Q: Here are two protein chains. What are they, and where do they meet?
Target, a DUF3572 domain-containing protein from Jannaschia: MTQDHAEVIALGALGWLAEADLLDTFMSATGAERDAIRAAAESPEFLGAVLDFALMDDTWVRGICDAQNLSYDSLLRARAALPGGDLPHWT
Binder, a nanobody, the first template: QVQLQESGGGLVQPGGSLRLSCAASGSIISISLVGWYRQAPGKQREPVAISKSEDVTVYAEPVKGRFTISRDNAQNKVYLQMNSLKPEDTAVYYCWLFDLGEAQASWGQGTQVTVSS

A: Both are numbered sequentially along the chains shown. The structures and binding outcomes discussed here are computed predictions, not laboratory measurements, so whether any of these designs really binds is unknown. In the model, the binder sits mainly on target helices. CDR3 covers a greasy stretch: the binder's F98 packs against the target's L14, G15 and A18, and its L100 against I37 and R38. CDR2 and nearby framework work a more charged edge: the binder's K52 pairs with the target's E7, K64 pairs with D4, and V58 packs on D4, E7 and V8. In CDR1, I31 lies on the target's R38 and L33 on L11 and A41.

Q: Trial 1 makes the mutations E102L+A103G in CDR3. If we swap in this variant, does the binder hold onto the target any differently?

A: Yes, it is predicted to lose hold. In the template, E102 only grazes the target's R34, and A103 lightly touches A18, L23 and R34. The model places neither L102 nor G103 with confidence. Glycine has no side chain to offer the greasy surface, which may contribute, but the two mutations can't be separated. The template stays as it was.

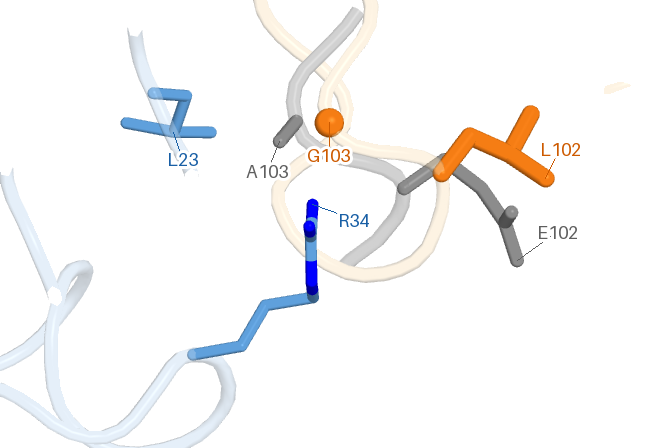
E102L+A103G, with the target's L23 and R34; old side chains are gray, new ones orange and target residues blue. Dashes in these pictures mark polar contacts in a single prediction; the text follows the consensus of the predictions, so the two can differ.

Q: Trial 2 tries L100F+A103L on that same template. Classify the effect on binding as increased, decreased or unchanged.

A: Increased, and by a large margin in the predictions. F100 keeps L100's contacts with the target's I37 and R38 and adds A41. L103 replaces a slight touch with real packing on L23, R34 and I37. Nearby, the binder's F98 also reaches L23, and G101's backbone hydrogen-bonds to R34, while Y59's backbone hydrogen bond to D4 disappears. Larger nonpolar side chains probably cover this greasy surface better, though the pair shares the credit. Both mutations are carried forward.

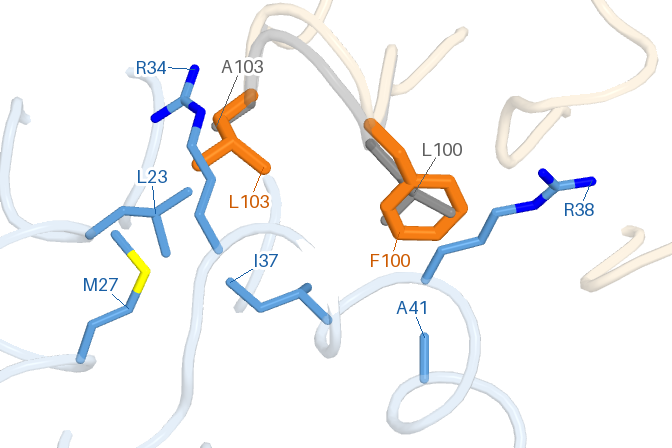
L100F+A103L, with the target's L23, M27, R34, I37, R38 and A41.

Q: Trial 3 changes CDR2 with V58I, on the template that now has F100 and L103. Claim: this variant is a better binder than the template. Agree or disagree?

A: Disagree; it is predicted to bind far worse. V58 packs on the target's D4, E7 and V8, and I58 packs on the same three. The losses lie elsewhere: the binder's P47 leaves Q68, S53 loses its hydrogen bond to E42, and A60 leaves H5. The extra bulk may disturb the neighbours, but the contacts at position 58 itself don't explain so large a drop. The template is unchanged.

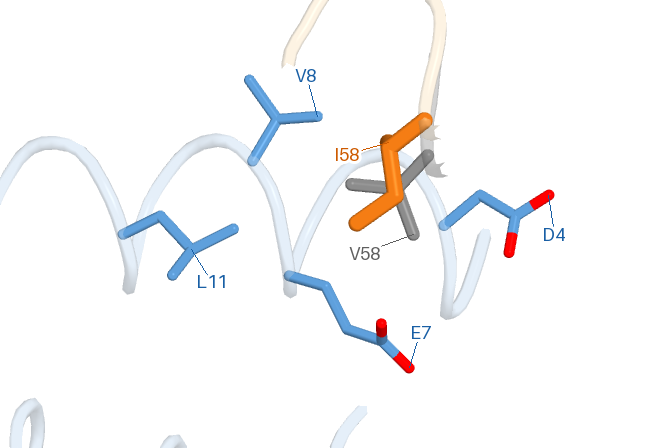
V58I, with the target's D4, E7, V8 and L11.

Q: Trial 4 pairs F98W with Q104V in CDR3. Would that hurt how this binder sticks to the target?

A: Yes, it's predicted to hurt badly. F98 packs on the target's L14, G15, A18 and L23; W98 keeps the first three but drops L23. Q104 merely brushes A18, and V104 has no steady contact. The binder's I31 gains a backbone hydrogen bond to R38, but P47, A60 and E61 each lose a contact at the other edge. Tryptophan may be too large for this spot, though the pairing leaves that open. The template stays.

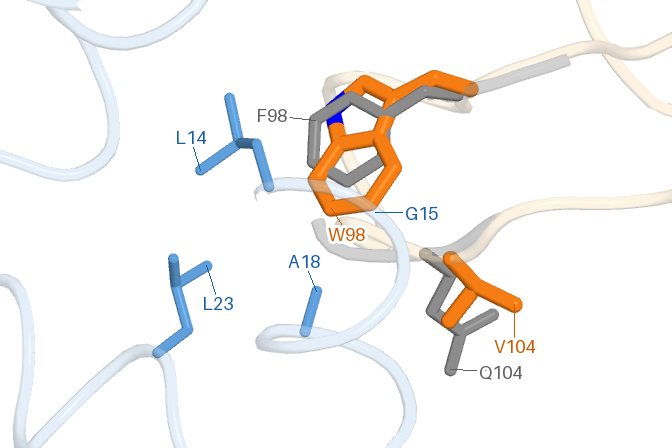
F98W+Q104V, with the target's L14, G15, A18 and L23.

Q: Trial 5 makes F98W alone. Should it be considered a gain-of-binding variant?

A: No, it is predicted to lose binding, again by a large margin. The tryptophan is therefore enough to cause a severe loss without Q104V. The whole modelled pose shifts: W98 packs on the target's L11, L14 and G15, giving up F98's contacts with A18 and L23. In CDR1, I31 no longer packs on R38, and S30 loses its backbone hydrogen bond to that residue. Being aromatic isn't sufficient here; the larger ring system seems to fit poorly. F98 remains in the template.

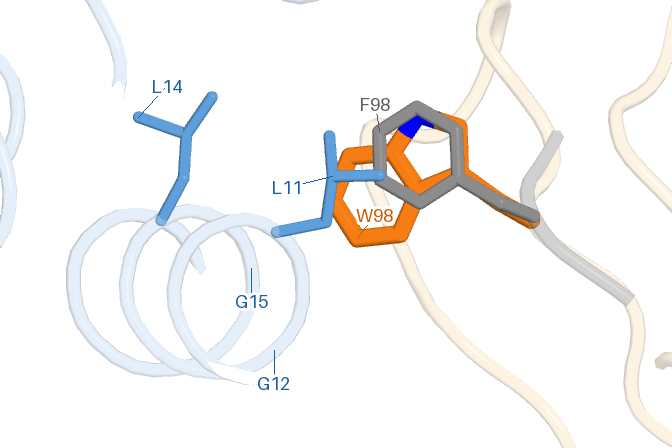
F98W, with the old binder laid onto the new pose and the target's L11, G12, L14 and G15.

Q: Trial 6 combines V58L in CDR2 with G101R in CDR3. Does the binder hold on any differently with this variant?

A: Yes, it's expected to lose hold. L58 keeps V58's packing on the target's D4, E7 and V8. G101 makes a backbone hydrogen bond to R34, whereas R101 only grazes that residue, and the neighbouring E102 picks up a backbone hydrogen bond to it instead. Placing a positive arginine near the target's own arginine is plausibly unfavourable, but V58L may share the blame. Neither mutation is kept.

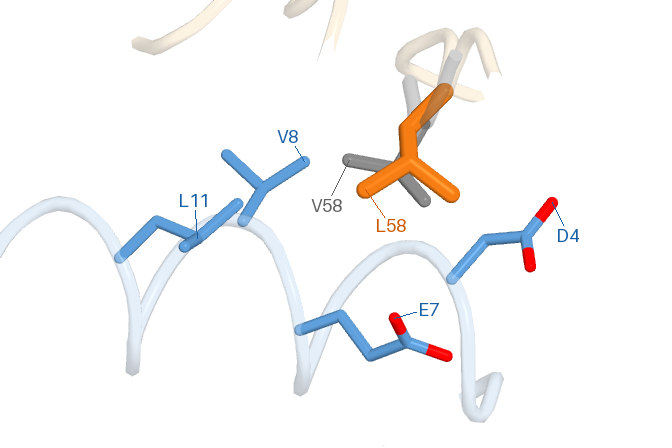
V58L, with the target's D4, E7, V8 and L11.

Q: Trial 7 is S53P in CDR2. Is its effect on binding increased, decreased or unchanged?

A: Increased, according to the predictions. S53 hydrogen-bonds to the target's E42; P53 gives that up and packs on R38. Next door, the binder's E54 now packs on E42 and makes a backbone hydrogen bond to it, although their like charges sit close together. S30 loses its backbone hydrogen bond to R38. Proline's rigidity may favour this loop arrangement, which is an inference. P53 joins F100 and L103 in the template.

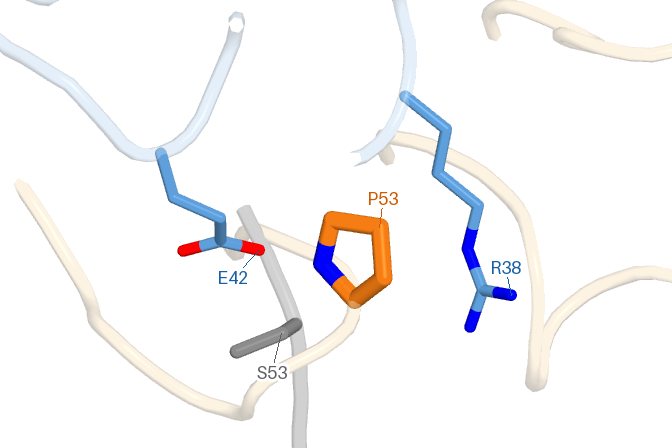
S53P, with the target's R38 and E42.

Q: Trial 8 puts I50Y into CDR2 of that updated template. Claim: it's a better binder. Agree or disagree?

A: Disagree; it's predicted to bind worse. Y50 still packs on the target's V8 and L11, as I50 does, and its side chain adds a hydrogen bond to the backbone of G12. Yet K52 loses its packing on L11 and its hydrogen bond to E42's backbone, and P53 leaves R38. The bulkier, more polar tyrosine may unsettle its CDR2 neighbours, costing more than the new bond returns. I50 stays.

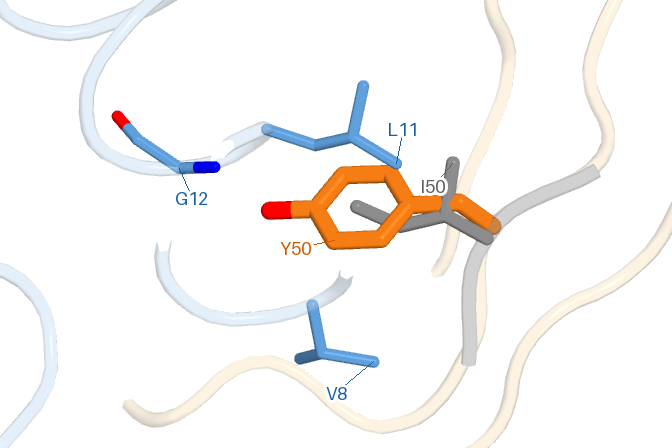
I50Y, with the target's V8, L11 and G12.

Q: Trial 9 makes F98N+L103Q, both in CDR3. Would this hurt how the binder sticks to the target?

A: Yes, severely, by the model's reckoning. F98 packs on the target's L14, G15, A18 and L23, and L103 on L23 and R34. Neither N98 nor Q103 gets a reliable placement. Two polar side chains are probably poor company for such a greasy surface, though the trial can't say which costs more. The template is unchanged.

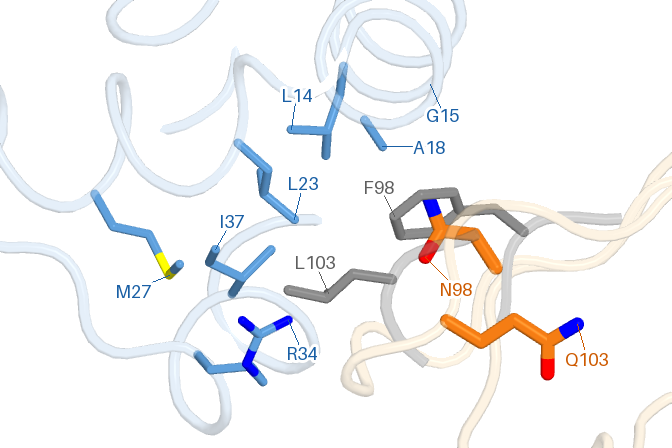
F98N+L103Q, with the target's L14, G15, A18, L23, M27, R34 and I37.

Q: Trial 10 tests G101Q+L103D. Should this be considered a gain-of-binding variant?

A: No, it's predicted to lose a great deal of binding. D103 still packs on the target's L23 and forms a salt bridge with R34, replacing L103's packing there. But G101's backbone hydrogen bond to R34 is gone, and Q101 makes no steady contact. The binder's W107 also loses its hydrogen bond to E19. The new charge pair apparently doesn't repay the loss of a nonpolar side chain and the other contacts, with the two mutations' shares unknown. Both are dropped.

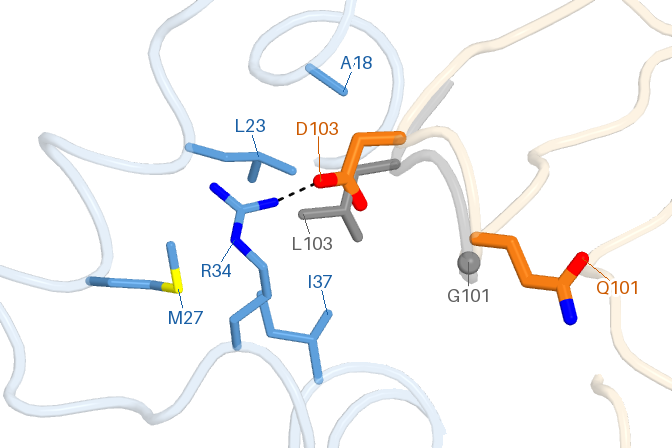
G101Q+L103D, with the target's A18, L23, M27, R34 and I37.

Q: Trial 11 joins P53D in CDR2 to E102L in CDR3. If we swap these in, does the binder hold on differently?

A: Yes, it is predicted to lose hold by a wide margin. P53 packs on the target's R38; D53 instead sits near E42, negative beside negative. The backbone hydrogen bond from E54 to E42 disappears, as does K52's hydrogen bond to E42's backbone. L102 grazes R34 much as E102 does. Charge repulsion at position 53 is a likely contributor, but the pair isn't separated. P53 and E102 stay.

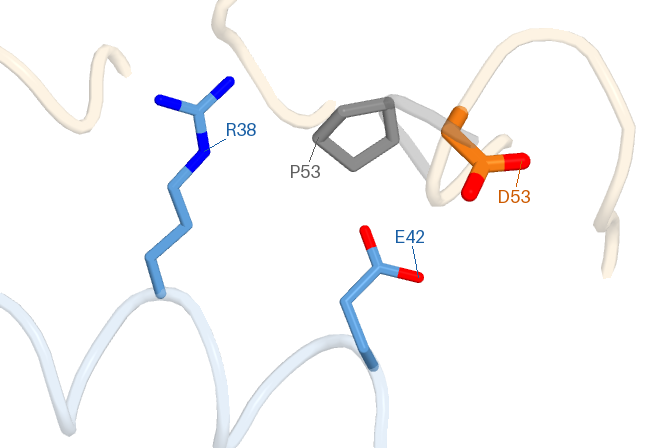
P53D, with the target's R38 and E42.

Q: Trial 12 brings in two tryptophans, S30W in CDR1 and F100W in CDR3. Classify the effect on binding.

A: Decreased, and the predicted drop is large. W100 keeps F100's packing on the target's I37, R38 and A41 and even adds L14. S30 only brushes R38, while W30 has no steady contact. Elsewhere, I31 leaves R38, and K52 loses both L11 and its hydrogen bond to E42's backbone. The added bulk may push neighbouring loops out of place, but which tryptophan matters more is unclear. The template holds.

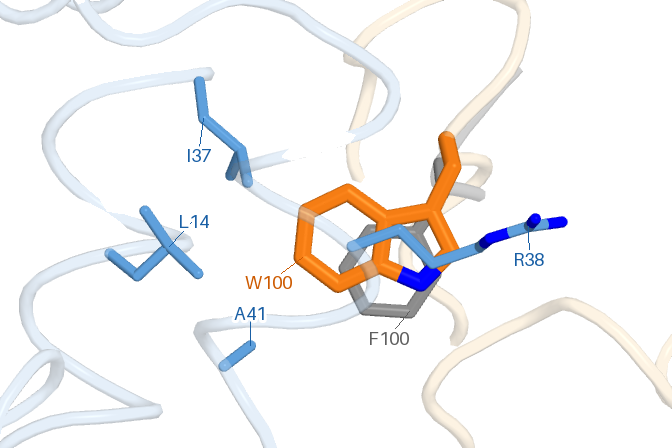
F100W, with the target's L14, I37, R38 and A41.

Q: Trial 13 trims two side chains with V58A+F100S. Claim: the variant is a better binder than the template. Agree or disagree?

A: Disagree; the prediction is far worse. V58 packs on the target's D4, E7 and V8, but A58 reaches only D4. F100 packs on I37, R38 and A41, while S100 barely meets R38. Both replacements are smaller, and together they probably leave greasy surface uncovered. Their separate costs aren't known, and both are left out.

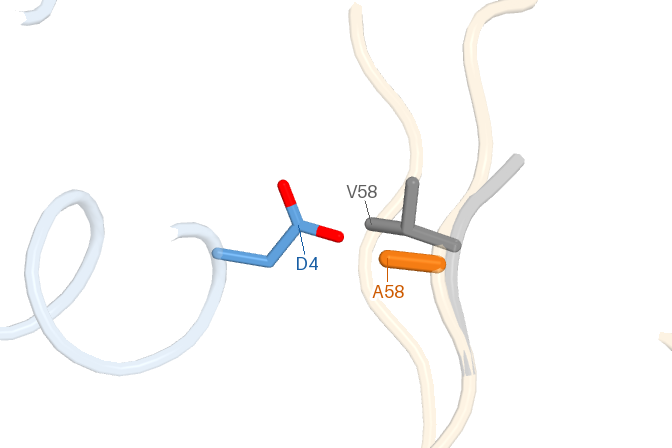
V58A, with the old binder laid onto the new pose and the target's D4.

Q: Trial 14 alters CDR1 with S30R+L33F. Would that hurt how the binder sticks to the target?

A: Yes, it's predicted to hurt badly. F33 packs on the target's L11, just as L33 does, and R30 has no steady contact where S30 lightly touches R38. The whole pose shifts, however, and P47 trades V8 and Q68 for H5. The larger phenylalanine may not fit the original arrangement, but the arginine could also be responsible. S30 and L33 remain.

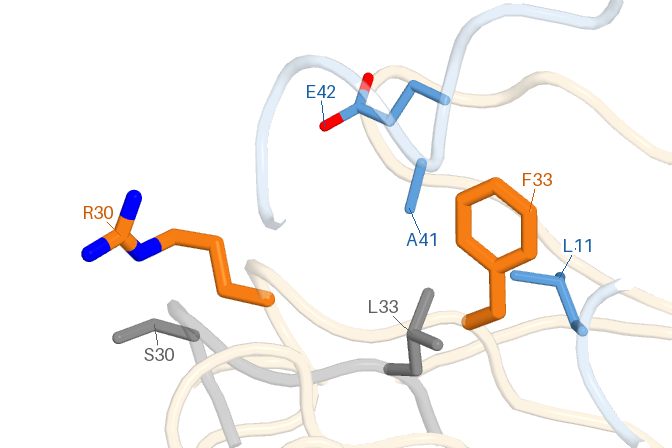
S30R+L33F, with the target's L11, A41 and E42.

Q: Trial 15 swaps in I31F+F100L. Should it count as a gain of binding?

A: No, it is predicted to lose binding. F31 packs on the target's R38 as I31 does. L100 keeps only R38, giving up F100's contacts with I37 and A41. The binder's P53 also leaves R38, and G101's backbone hydrogen bond to R34 is lost. Leucine's smaller nonpolar surface may cover less here, with I31F's share unresolved. The template keeps I31 and F100.

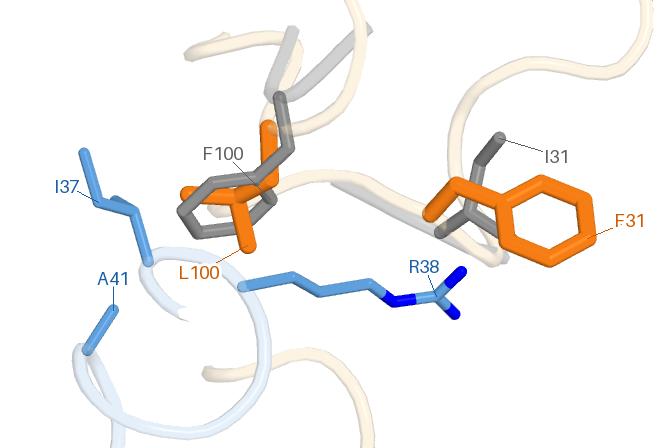
I31F+F100L, with the target's I37, R38 and A41.

Q: Trial 16 places two valines in CDR2, I50V+P53V. Does the binder hold onto the target any differently?

A: Yes, it's modelled as holding less well. I50 packs on the target's V8 and L11; the smaller V50 keeps only L11. V53 retains P53's packing on R38 and gains a backbone hydrogen bond to E42. The missing bulk at position 50 is a plausible cause, but losing the proline may matter too. Neither valine is carried forward.

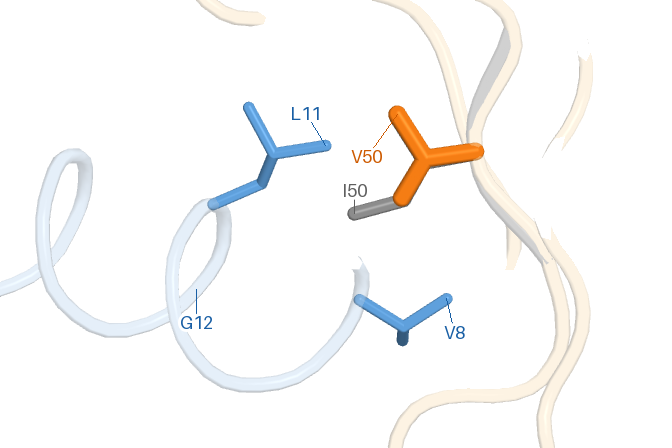
I50V, with the target's V8, L11 and G12.

Q: Trial 17 combines V56S in CDR2 with A105Q in CDR3. Is binding increased, decreased or unchanged?

A: Increased, by prediction. S56 touches the target's E42 only lightly, as V56 does. A105 packs on E19, whereas Q105 hydrogen-bonds to E19 and packs on G15. There are losses: W107's hydrogen bond to E19, K52's packing on L11 and P53's on R38. Glutamine's polar side chain suits a charged neighbour, which may help, but V56S can't be ruled out as a contributor. Both mutations enter the template.

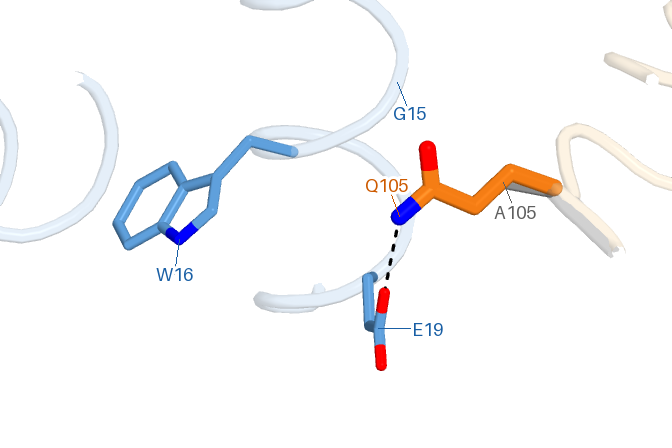
A105Q, with the target's G15, W16 and E19.

Q: Which design is the overall best, then?

A: It is the template after trial 17, carrying L100F, A103L, S53P, V56S and A105Q, and it is predicted to bind far better than the starting nanobody.
Best design: QVQLQESGGGLVQPGGSLRLSCAASGSIISISLVGWYRQAPGKQREPVAISKPEDSTVYAEPVKGRFTISRDNAQNKVYLQMNSLKPEDTAVYYCWLFDFGELQQSWGQGTQVTVSS

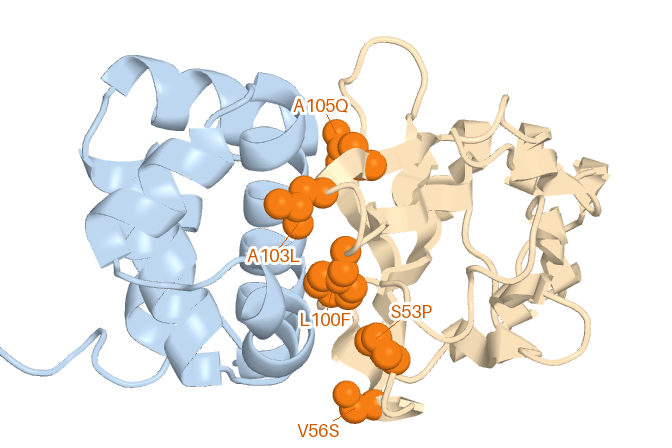
The whole final complex, with the target pale blue, the binder pale orange and the side chains that differ from the start as orange spheres.

Q: What does this target want from a binder?

A: The predictions favor a nonpolar CDR3 core of the right size. Position 98 wants phenylalanine: it packs on the target's L14, G15 and A18, and tryptophan alone is predicted to be much worse. Phenylalanine at 100 and leucine at 103 look like a good pair over the target's L23, R34, I37, R38 and A41. Polar or smaller replacements appear only in losing variants, though always alongside other mutations.

In CDR2, keep V58, since isoleucine alone is predicted to cost a lot even with the same direct contacts. Keep I50 as well: tyrosine alone does worse, and valine does worse in a pair. Proline at 53 is favored over serine on its own evidence, while aspartate there risks repulsion from the target's E42.

Around these, the final model pairs the binder's K52 with the target's E7 and K64 with D4, so positive side chains suit that acidic edge, although neither lysine was varied. Glycine at 101 offers a backbone hydrogen bond to the target's R34, and both replacements lose it in paired trials. Glutamine at 105 is promising beside E19, with its credit shared with V56S. Above all, avoid judging a mutation by its own contacts alone: several keep or add contacts locally, yet are predicted to weaken binding.